Reshaping an antibody against a cupin barrel protein

A methionine in a surface loop marks this site on a Cupin 2 conserved barrel domain-containing protein from unclassified Chloroflexota. The binder is an antibody Fv with a heavy chain (HC) and a light chain (LC). All structures and outcomes here are computed, not measured.

Target: MAKSKYGKYLATIPFHKTPAGALFSTGAKEMGGLKLHVIYACAYKTGITGMSTKPHVHKYDEAVFFIGSDPEHLDELGAEVEISIGELGKEEKHTFDKPTVLIAPAGLHHCPIVTKRIDKPYVCMAVSLVGERND

Starting design: VH: QVQLQQPGSELVRPGASVKLSCKASGYKLTSDAFHWVKQRPGQGLEWIGNIYPNLKIINYNEKFKRKATLTVDTSSNTAYMELSSLTSEDSAVYFCTVDDNDYWGQGTSVTVSS VL: DVVMTQTPLSLPVSLGDQASISCRSSQSLLDFDGDNSLHWYLQKPGQSPKLLIYKASNRASGVPDRFSGSGSGTDFTLKISRVEAEDLGVYFCSQGVDFVATFGGGTKLEIK

Predicted complex (target, then binder):
């Protein structure tokens, strides 16, 4: 079989069907040594989004994107989401219904994320600026 | 250290309701959730539902949505599960548990007897 | 709904044997943190369940290293390298990806 010069720069994304919906998780191992980790999930129901039920913090920078799934309405999220920012007992709760990014520099306490209302599925995508998420 | 205290047994009549309690002490819960689990004699574990009091979120196993009602008294750190319209199928041990630190109550044995 | 299937239902062993218990799920247990949200419990007679392994392969506090968990996605295994009398009881797997716990049917580890 012929070897490809550039095929190593393409990888099929391994989406998983899970009880929480379809998601993938890729880091440096899956991405040829690039120093980022991406978790991508579709949210389709109300309740806790992600796995954190209380505030947590990372030693790395992270951006969490909330993006609508309707290509004809890119300025809409299709849902109402609440996020807690700050330490337990001192957190602020912020609610949004438009495409939004949580800008989470290292040391920022954040979560839980709660989907309060959902009219259309949306994408929640966490991009961590580190090859391996070591919490 | 966290302890979950449940009454040992309840004897109830068919068609009645019973309200089971689960009092947490030592309050080192990191998940904020109380779960309820059913185990009939000689049978496996069956998850009923959970409650996240700080988030005001309640989740039910669909099988138990019309059987169980979960509440919490946050001032006393006590979770409650009310079972309604009791039948012999509801005779079981009912455990409460918390996510984070693997603390389980000793269970309440409910006996539905005519 | 997710279905959790354990095999075998009963596992007779001699003390000192290795034991292996399988848990299969109808859907991937990969969670939003990138972990496999599959947990193992032991329930001894007359007792409440006790956590042994969390997130597929992590031993809970105080669990001997003769217990090990492995697997990912939909197929998971609990192994006991040398069975001791205190290990007897019923083993359950569970999933927690969607905050709705689902238990496997259990595997009874018993002396033959």
């Amino acid at each position: 079989m012929a070897k490809s010069k550039y095929g190593k720069y393409l990888a099929t994304i391994p989406f998983h069907k899970t009880p929480a919906g379809a998601l993938f998780s890729t880091g440096a191992k899956e991405m040829g040594g690039l120093k980022l980790h991406v978790i991508y999930a579709c949210a389709y129901k109300t309740g806790i989004t992600g796995m954190s039920t209380k505030p947590h913090v990372h030693k790395y920078d992270e951006a969490v994107f909330f993006i609508g799934s309707d290509p004809e309405h890119l300025d809409e999220l299709g849902a109402e989401v609440e996020i807690s920012i700050g330490e337990l007992g001192k957190e602020e709760k912020h609610t949004f219904d438009k495409p939004t990014v949580l800008i989470a520099p290292a040391g920022l306490h954040h979560c839980p994320i709660v989907t309060k209302r959902i009219d259309k599925p949306y994408v929640c995508m966490a991009v961590s600026l580190v090859g391996e998420r070591n919490d | 250290q966290v302890q979950l205290q449940q009454p040992g047994s309840e004897l109830v009549r068919p068609g009645a309701s019973v309200k089971l309690s689960c009092k947490a002490s030592g309050y080192k819960l990191t998940s904020d959730a109380f779960h309820w689990v059913k185990q009939r004699p000689g049978q496996g574990l069956e998850w009923i539902g959970n409650i996240y009091p700080n988030l005001k979120i309640i989740n039910y196993n669909e099988k138990f949505k019309r059987k169980a009602t979960l509440t919490v008294d946050t001032s006393s750190n006590t979770a409650y599960m009310e079972l309604s319209s009791l039948t012999s199928e509801d005779s079981a041990v009912y455990f409460c548990t918390v996510d984070d630190n693997d603390y389980w109550g000793q269970g309440t044995s409910v006996t539905v007897s005519s | 709904d997710v279905v959790m299937t354990q095999t075998p239902l009963s596992l007779p062993v001699s003390l000192g044997d290795q034991a292996s218990i399988s848990c299969r799920s109808s859907q991937s247990l990969l969670d939003f943190d990138g972990d496999n949200s599959l947990h193992w419990y032991l329930q001894k007679p007359g007792q409440s369940p006790k956590l042994l392994i969390y997130k597929a392969s992590n031993r809970a506090s105080g669990v001997p290293d003769r217990f090990s968990g492995s697997g990912s996605g939909t197929d998971f295994t609990l192994k006991i390298s040398r069975v001791e009398a205190e290990d007897l009881g019923v083993y359950f797997c569970s999933q927690g990806v969607d905050f709705v716990a689902t238990f496997g049917g259990g595997t009874k580890l018993e002396i033959k």

Numbering runs sequentially along each chain, not by an antibody scheme. Initially, LC CDR1 and CDR3 meet target Met51 and Pro19, while HC CDR2 rests on target Ile48.

Round 1. LC Ala60, in CDR2, has no lasting target contact. Is the effect of LC A60E on predicted affinity positive, negative or null?

Result: Positive, and the replacement is kept. The glutamate also stays clear, but LC Gln27 gains target Lys17, and LC Phe32 gains target Leu23 and Tyr40. The benefit is presumably indirect.

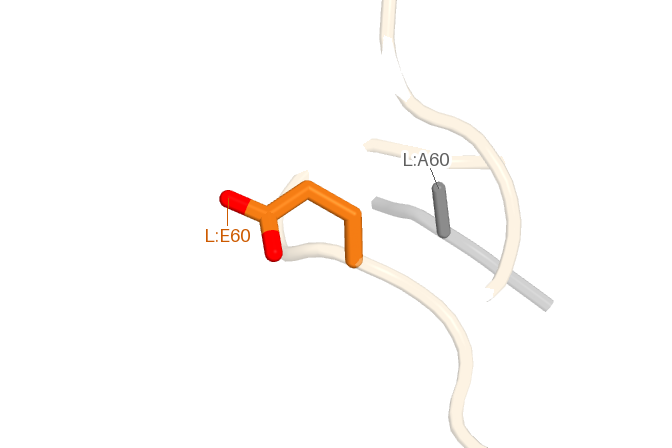
LC A60E, old side chain gray and new orange, with no target residue (blue in close-ups) near enough to draw. Each close-up shows one of several predicted models, with close polar atoms joined by dashes; a bond that most other predictions lack is treated as absent in the text.

Round 2. HC Ile57, in CDR2, lies against target Ile48. What verdict would you give HC I57V?

Result: Unfavourable; predicted binding falls sharply, and the antibody cannot be placed reliably. Valine, one carbon smaller, may not reach this hydrophobic patch.

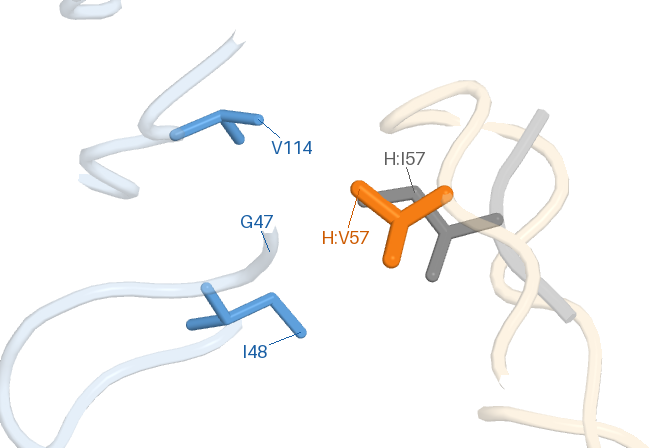
HC I57V with target Gly47, Ile48 and Val114.

Round 3. In CDR3, LC Val97 touches target Pro19, and LC Phe99 covers target Ile48, Met51 and Thr53. Are LC V97L and F99Y likely to strengthen binding?

Result: No, they are predicted to weaken it greatly. No dependable pose emerges. The longer leucine or the added hydroxyl could crowd the interface, but their effects cannot be separated.

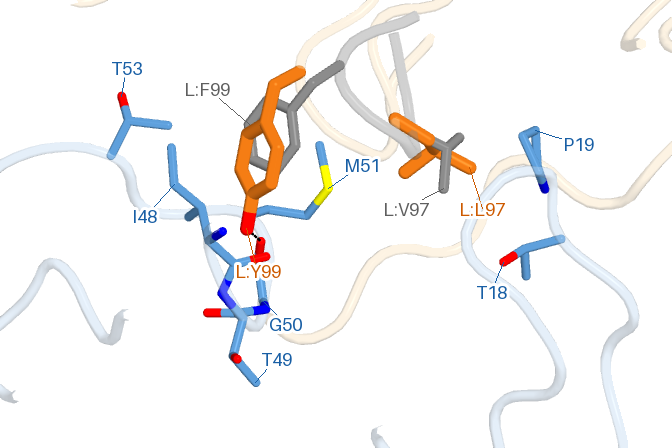
LC V97L and F99Y with target Pro19, Ile48, Met51 and Thr53.

Round 4. LC Leu29, in CDR1, contacts target Pro19. True or false: LC L29W would boost affinity.

Result: False; modelled affinity drops steeply, and the docking becomes uncertain. Tryptophan is perhaps too bulky for this part of the loop.

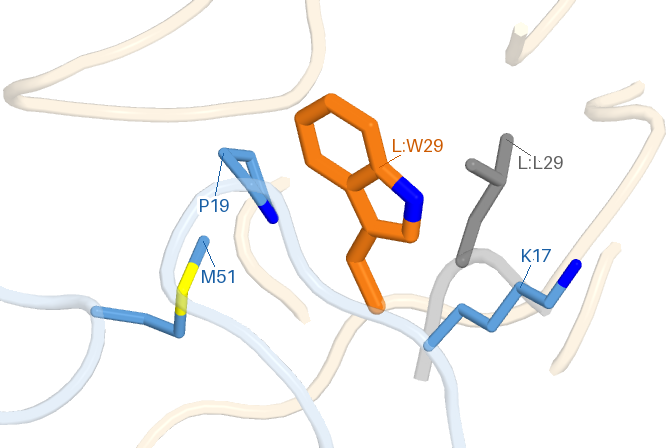
LC L29W with target Lys17, Pro19 and Met51.

Round 5. LC Ser28 forms a backbone-to-backbone hydrogen bond with target Lys17, and LC Gly96 grazes target Met51. Is the effect of LC S28T with G96S positive, negative or null?

Result: Strongly negative for predicted affinity, with no trustworthy contacts to inspect. Branched threonine might disturb the backbone pairing, though neither replacement is tested alone.

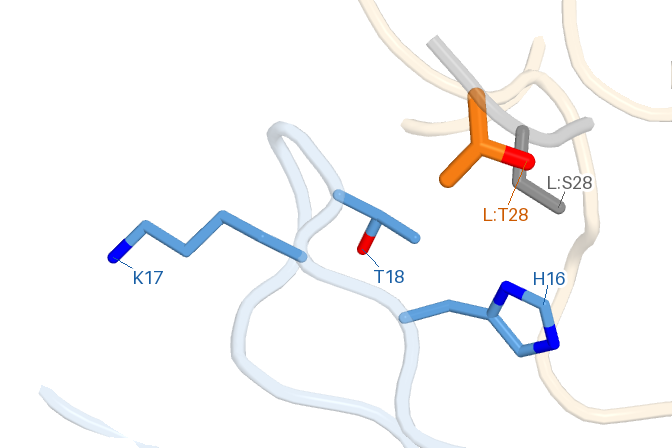
LC S28T with target His16, Lys17 and Thr18.

Round 6. In CDR1, LC Asp31 touches target Met51, while LC Phe32 nestles among target Leu23, Ile39, Tyr40, Ala41, Gly50, Cys124 and Ala126. What is your verdict on LC D31N with F32M?

Result: Unfavourable; computed binding goes far down. The asparagine keeps target Met51, and the methionine meets target Ile39, Ala41, Gly50 and Met51. LC Asp33 gains a salt bridge to target Arg133, but neighbouring residues lose packing against target Lys17, Pro19 and Leu23, suggesting a less snug loop.

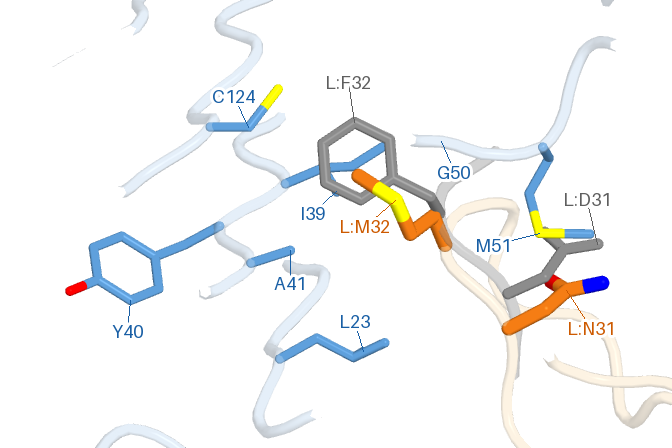
LC D31N and F32M with target Leu23, Ile39, Ala41 and Met51.

Round 7. LC Phe32 still occupies that largely hydrophobic pocket in the best design so far. Is LC F32L likely to strengthen binding?

Result: No, expected binding is much weaker, and the complex is poorly defined. Leucine is hydrophobic too, so its shorter, branched shape may be the problem.

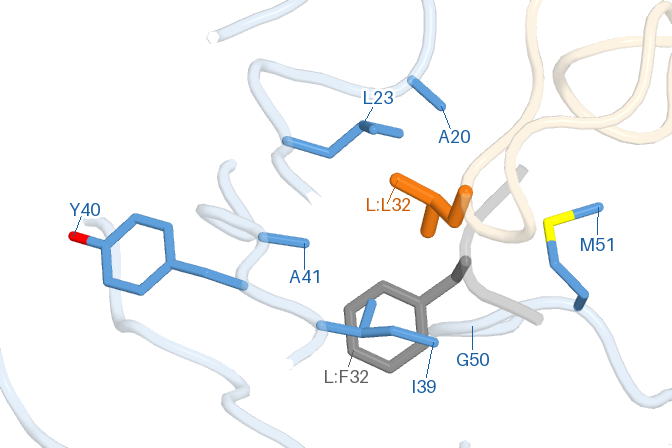
LC F32L with target Leu23, Ile39, Tyr40 and Ala41.

Round 8. HC Leu55, in CDR2, rests on target Ile48 and Pro112, and LC Gly34 brushes target Ile39. True or false: HC L55F with LC G34T would boost affinity.

Result: False; predicted affinity falls a long way, leaving no convincing arrangement. Both replacements add bulk, and either could overfill its space.

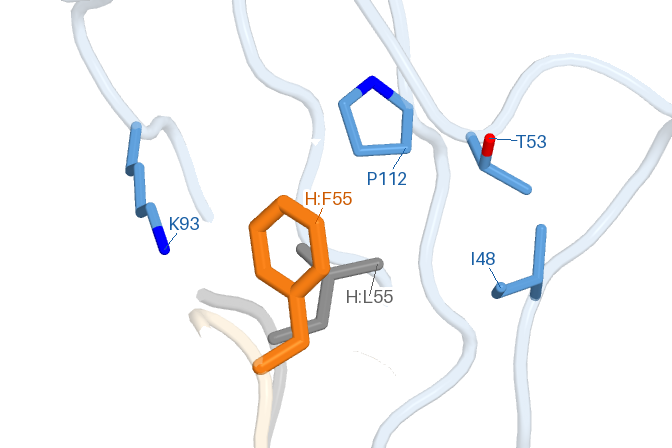
HC L55F, overlaid on the earlier pose, with target Ile48, Thr53, Lys93 and Pro112.

Round 9. HC Asp32 forms a salt bridge with target Lys54, LC Asp31 touches target Met51, and LC Asp35 has no regular target partner. Is the effect of HC D32Y with LC D31Q and D35N positive, negative or null?

Result: Negative, by a wide predicted margin, and the pose is unresolved. These CDR1 replacements all remove negative charge; losing the salt bridge is one possible cause among several.

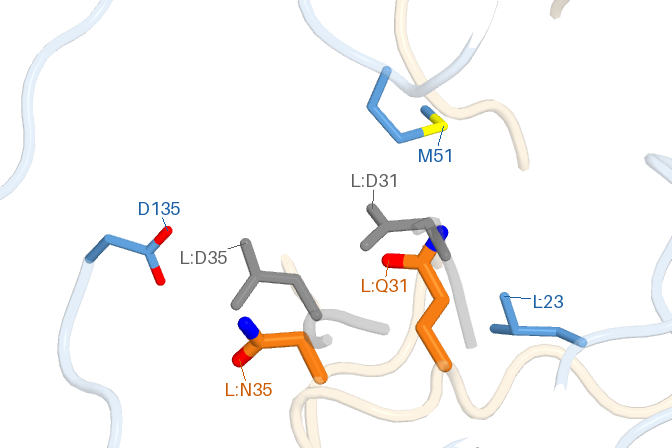
LC D31Q and D35N, overlaid on the earlier pose, with target Leu23, Met51 and Asp135.

Round 10. HC Leu55 contacts target Ile48 and Pro112, while LC Gly34 and Ser37 skim target Ile39 and Met51, respectively. What verdict would you give HC L55R with LC G34R and S37F?

Result: Unfavourable; modelled binding is far poorer, without a reliable placement. Large or charged side chains plausibly fit badly against these nonpolar surfaces.

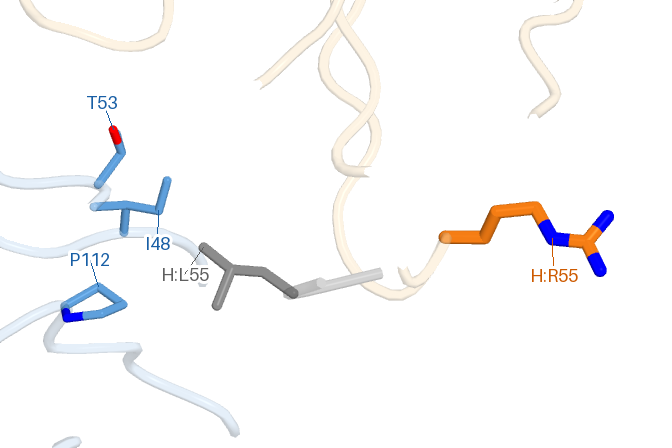
HC L55R, overlaid on the earlier pose, with target Ile48, Thr53 and Pro112.

Round 11. LC Phe32 fills its pocket, LC Gly96 grazes target Met51, and LC Phe99 covers target Ile48, Met51 and Thr53. Are LC F32M, G96D and F99H likely to strengthen binding?

Result: Yes, predicted binding improves, and all are carried forward. LC Met32 touches target Ala41 and Gly50, and LC Asp96 only skims target Met51. LC His99 keeps target Ile48 and Met51 and adds a hydrogen bond to the target Gly50 backbone. Elsewhere, LC Leu30 gains target Ser25, while some packing on target Lys17 and Pro19 disappears. A ring that both packs and hydrogen-bonds may offset the reduced pocket contact, but no single replacement can take the credit.

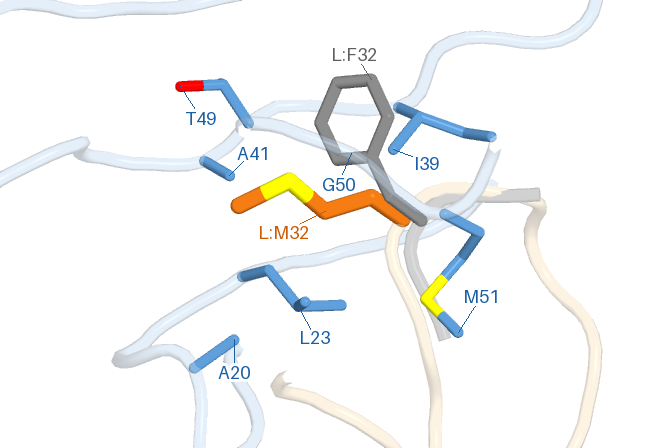
LC F32M with target Leu23, Ile39, Ala41, Gly50 and Met51.

Round 12. HC Asp100, in CDR3, forms a salt bridge with target Lys54. True or false: HC D100H would boost affinity.

Result: False; computed affinity stays about level, and the aspartate remains. Histidine makes no lasting contact, so this bridge seems to contribute little.

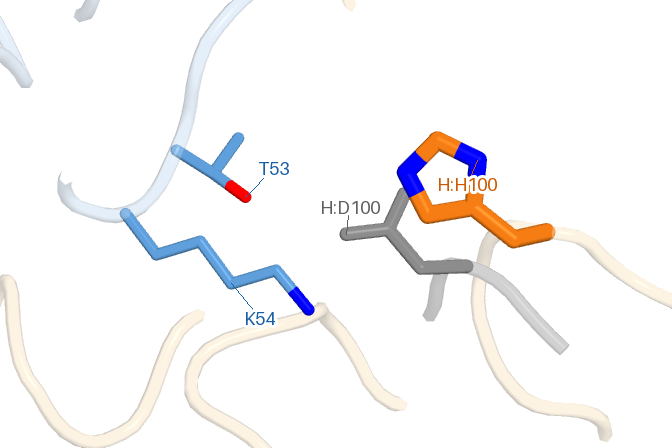
HC D100H with target Thr53 and Lys54.

Round 13. In CDR1, HC Leu29 has no consistent target contact, and HC Ser31 just reaches target Lys54. Is the effect of HC L29F with S31G positive, negative or null?

Result: Roughly null in the prediction, so neither is kept. The phenylalanine finds no partner, the glycine backbone hydrogen-bonds to target Thr53, and HC Thr30 gains target Leu88. Glycine's flexibility might cancel those gains.

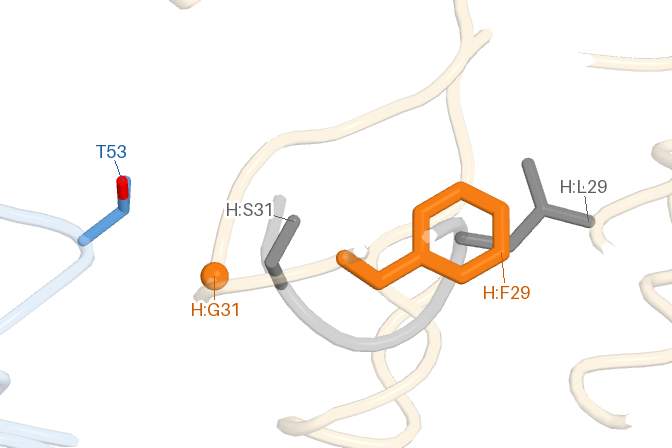
HC L29F and S31G with target Thr53, the old binder overlaid on the new pose.

Round 14. LC Asp31 lies against target Met51. What is your verdict on LC D31I?

Result: Unfavourable; predicted binding goes down. Isoleucine loses that contact and only brushes target Leu23 and Ile39. LC Met32 gains target Ile39 and LC His99 gains target Thr53, but LC Leu30 loses target Ser25. Aspartate may support a loop shape that a branched hydrophobic residue cannot.

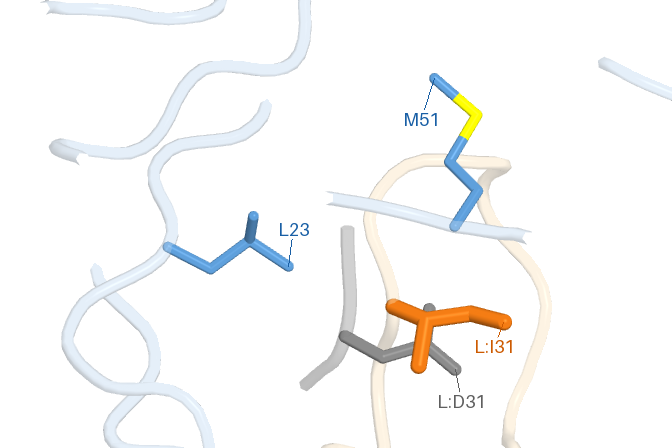
LC D31I with target Leu23 and Met51.

Round 15. LC Leu30 touches target His16, Leu23 and Ser25, while LC Asp33 touches target Met51 and pairs with target Arg133. Are LC L30I and D33S likely to strengthen binding?

Result: No, they are expected to weaken it. Isoleucine retains only target His16, and serine merely grazes target Ser25 and Met51. Reduced packing, the missing salt bridge or both could be responsible.

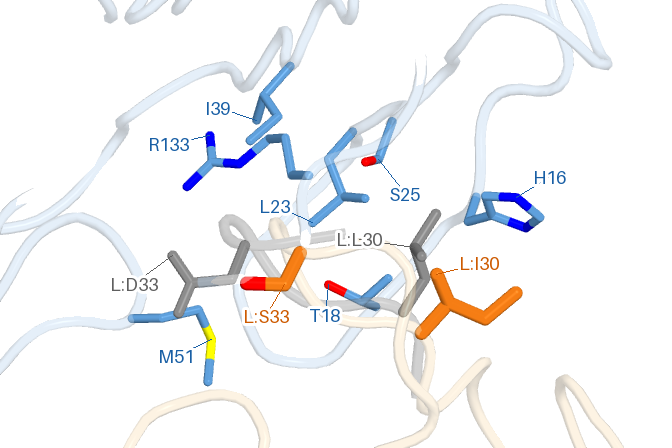
LC L30I and D33S with target His16, Leu23, Ser25, Met51 and Arg133.

Round 16. Neither HC Asp102, in CDR3, nor LC Ala56, in CDR2, holds a target contact. True or false: HC D102V with LC A56V would boost affinity.

Result: True, predicted affinity goes up, and both are kept. Neither valine engages the target, and HC Asp100 loses its bridge to target Lys54, so the contacts do not explain the gain.

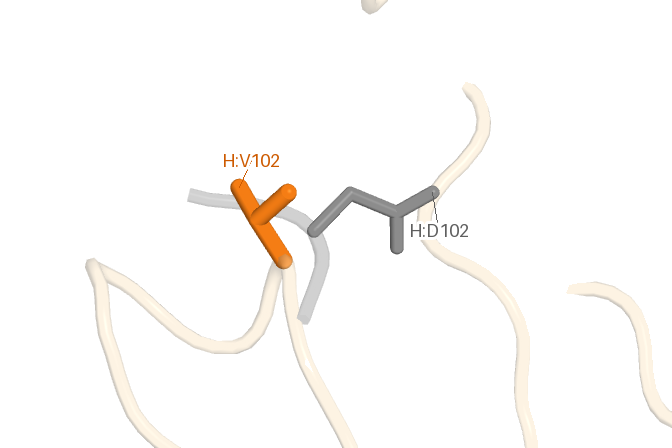
HC D102V, with no target residue near enough to draw.

Round 17. HC Ser31 lightly touches target Lys54. Is the effect of HC S31G alone positive, negative or null?

Result: Null; modelled affinity hardly moves, and serine stays. The backbone hydrogen bond to target Thr53 reappears, apparently with little net benefit.

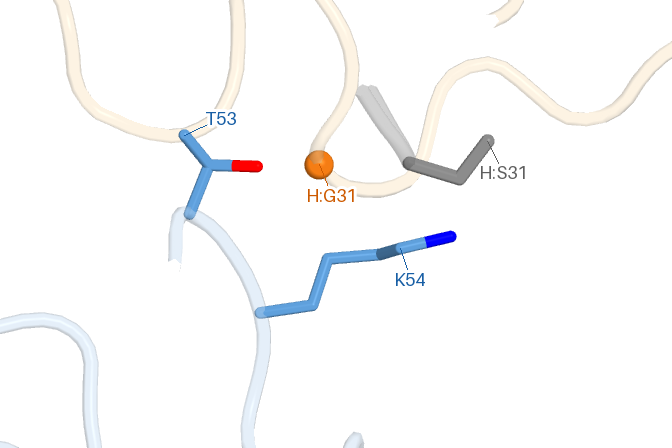
HC S31G with target Thr53 and Lys54.

The best design overall comes from round 16 and is predicted to bind far better than the start, with a confidently modelled interface. It carries HC D102V and LC F32M, A56V, A60E, G96D and F99H.

Final design: VH: QVQLQQPGSELVRPGASVKLSCKASGYKLTSDAFHWVKQRPGQGLEWIGNIYPNLKIINYNEKFKRKATLTVDTSSNTAYMELSSLTSEDSAVYFCTVDDNVYWGQGTSVTVSS VL: DVVMTQTPLSLPVSLGDQASISCRSSQSLLDMDGDNSLHWYLQKPGQSPKLLIYKVSNRESGVPDRFSGSGSGTDFTLKISRVEAEDLGVYFCSQDVDHVATFGGGTKLEIK

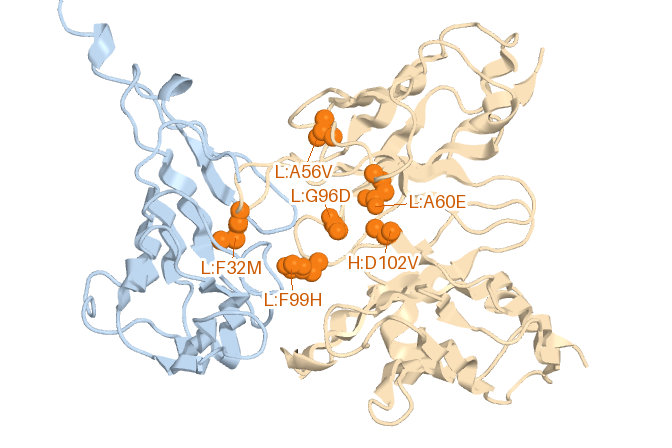
The final complex, target pale blue and binder pale orange, with side chains changed from the start as orange spheres.

What does this target want from a binder? The predictions favour medium-sized aliphatic side chains, HC Leu55 and Ile57, beside aromatic HC Tyr52 around target Ile48. In LC CDR1, they favour Ser28 pairing with the target Lys17 backbone, Leu30 against target His16 and Leu23, and Asp31 and Asp33 against target Met51. LC position 32 takes phenylalanine, or methionine when accompanied by LC Asp96 and the hydrogen-bonding ring of LC His99. LC Gln27 and Val97 cover target Pro19. Acidic HC Asp32, LC Asp33 and LC Asp98 meet target Lys54, Arg133 and Lys45, respectively.

The predictions argue against valine at HC 57, tryptophan at LC 29, isoleucine at LC 31 and leucine at LC 32, and against enlarging HC 55 and LC 34 together. They also reward some replacements outside the contact surface, whereas an extra hydrogen bond does not by itself guarantee a gain.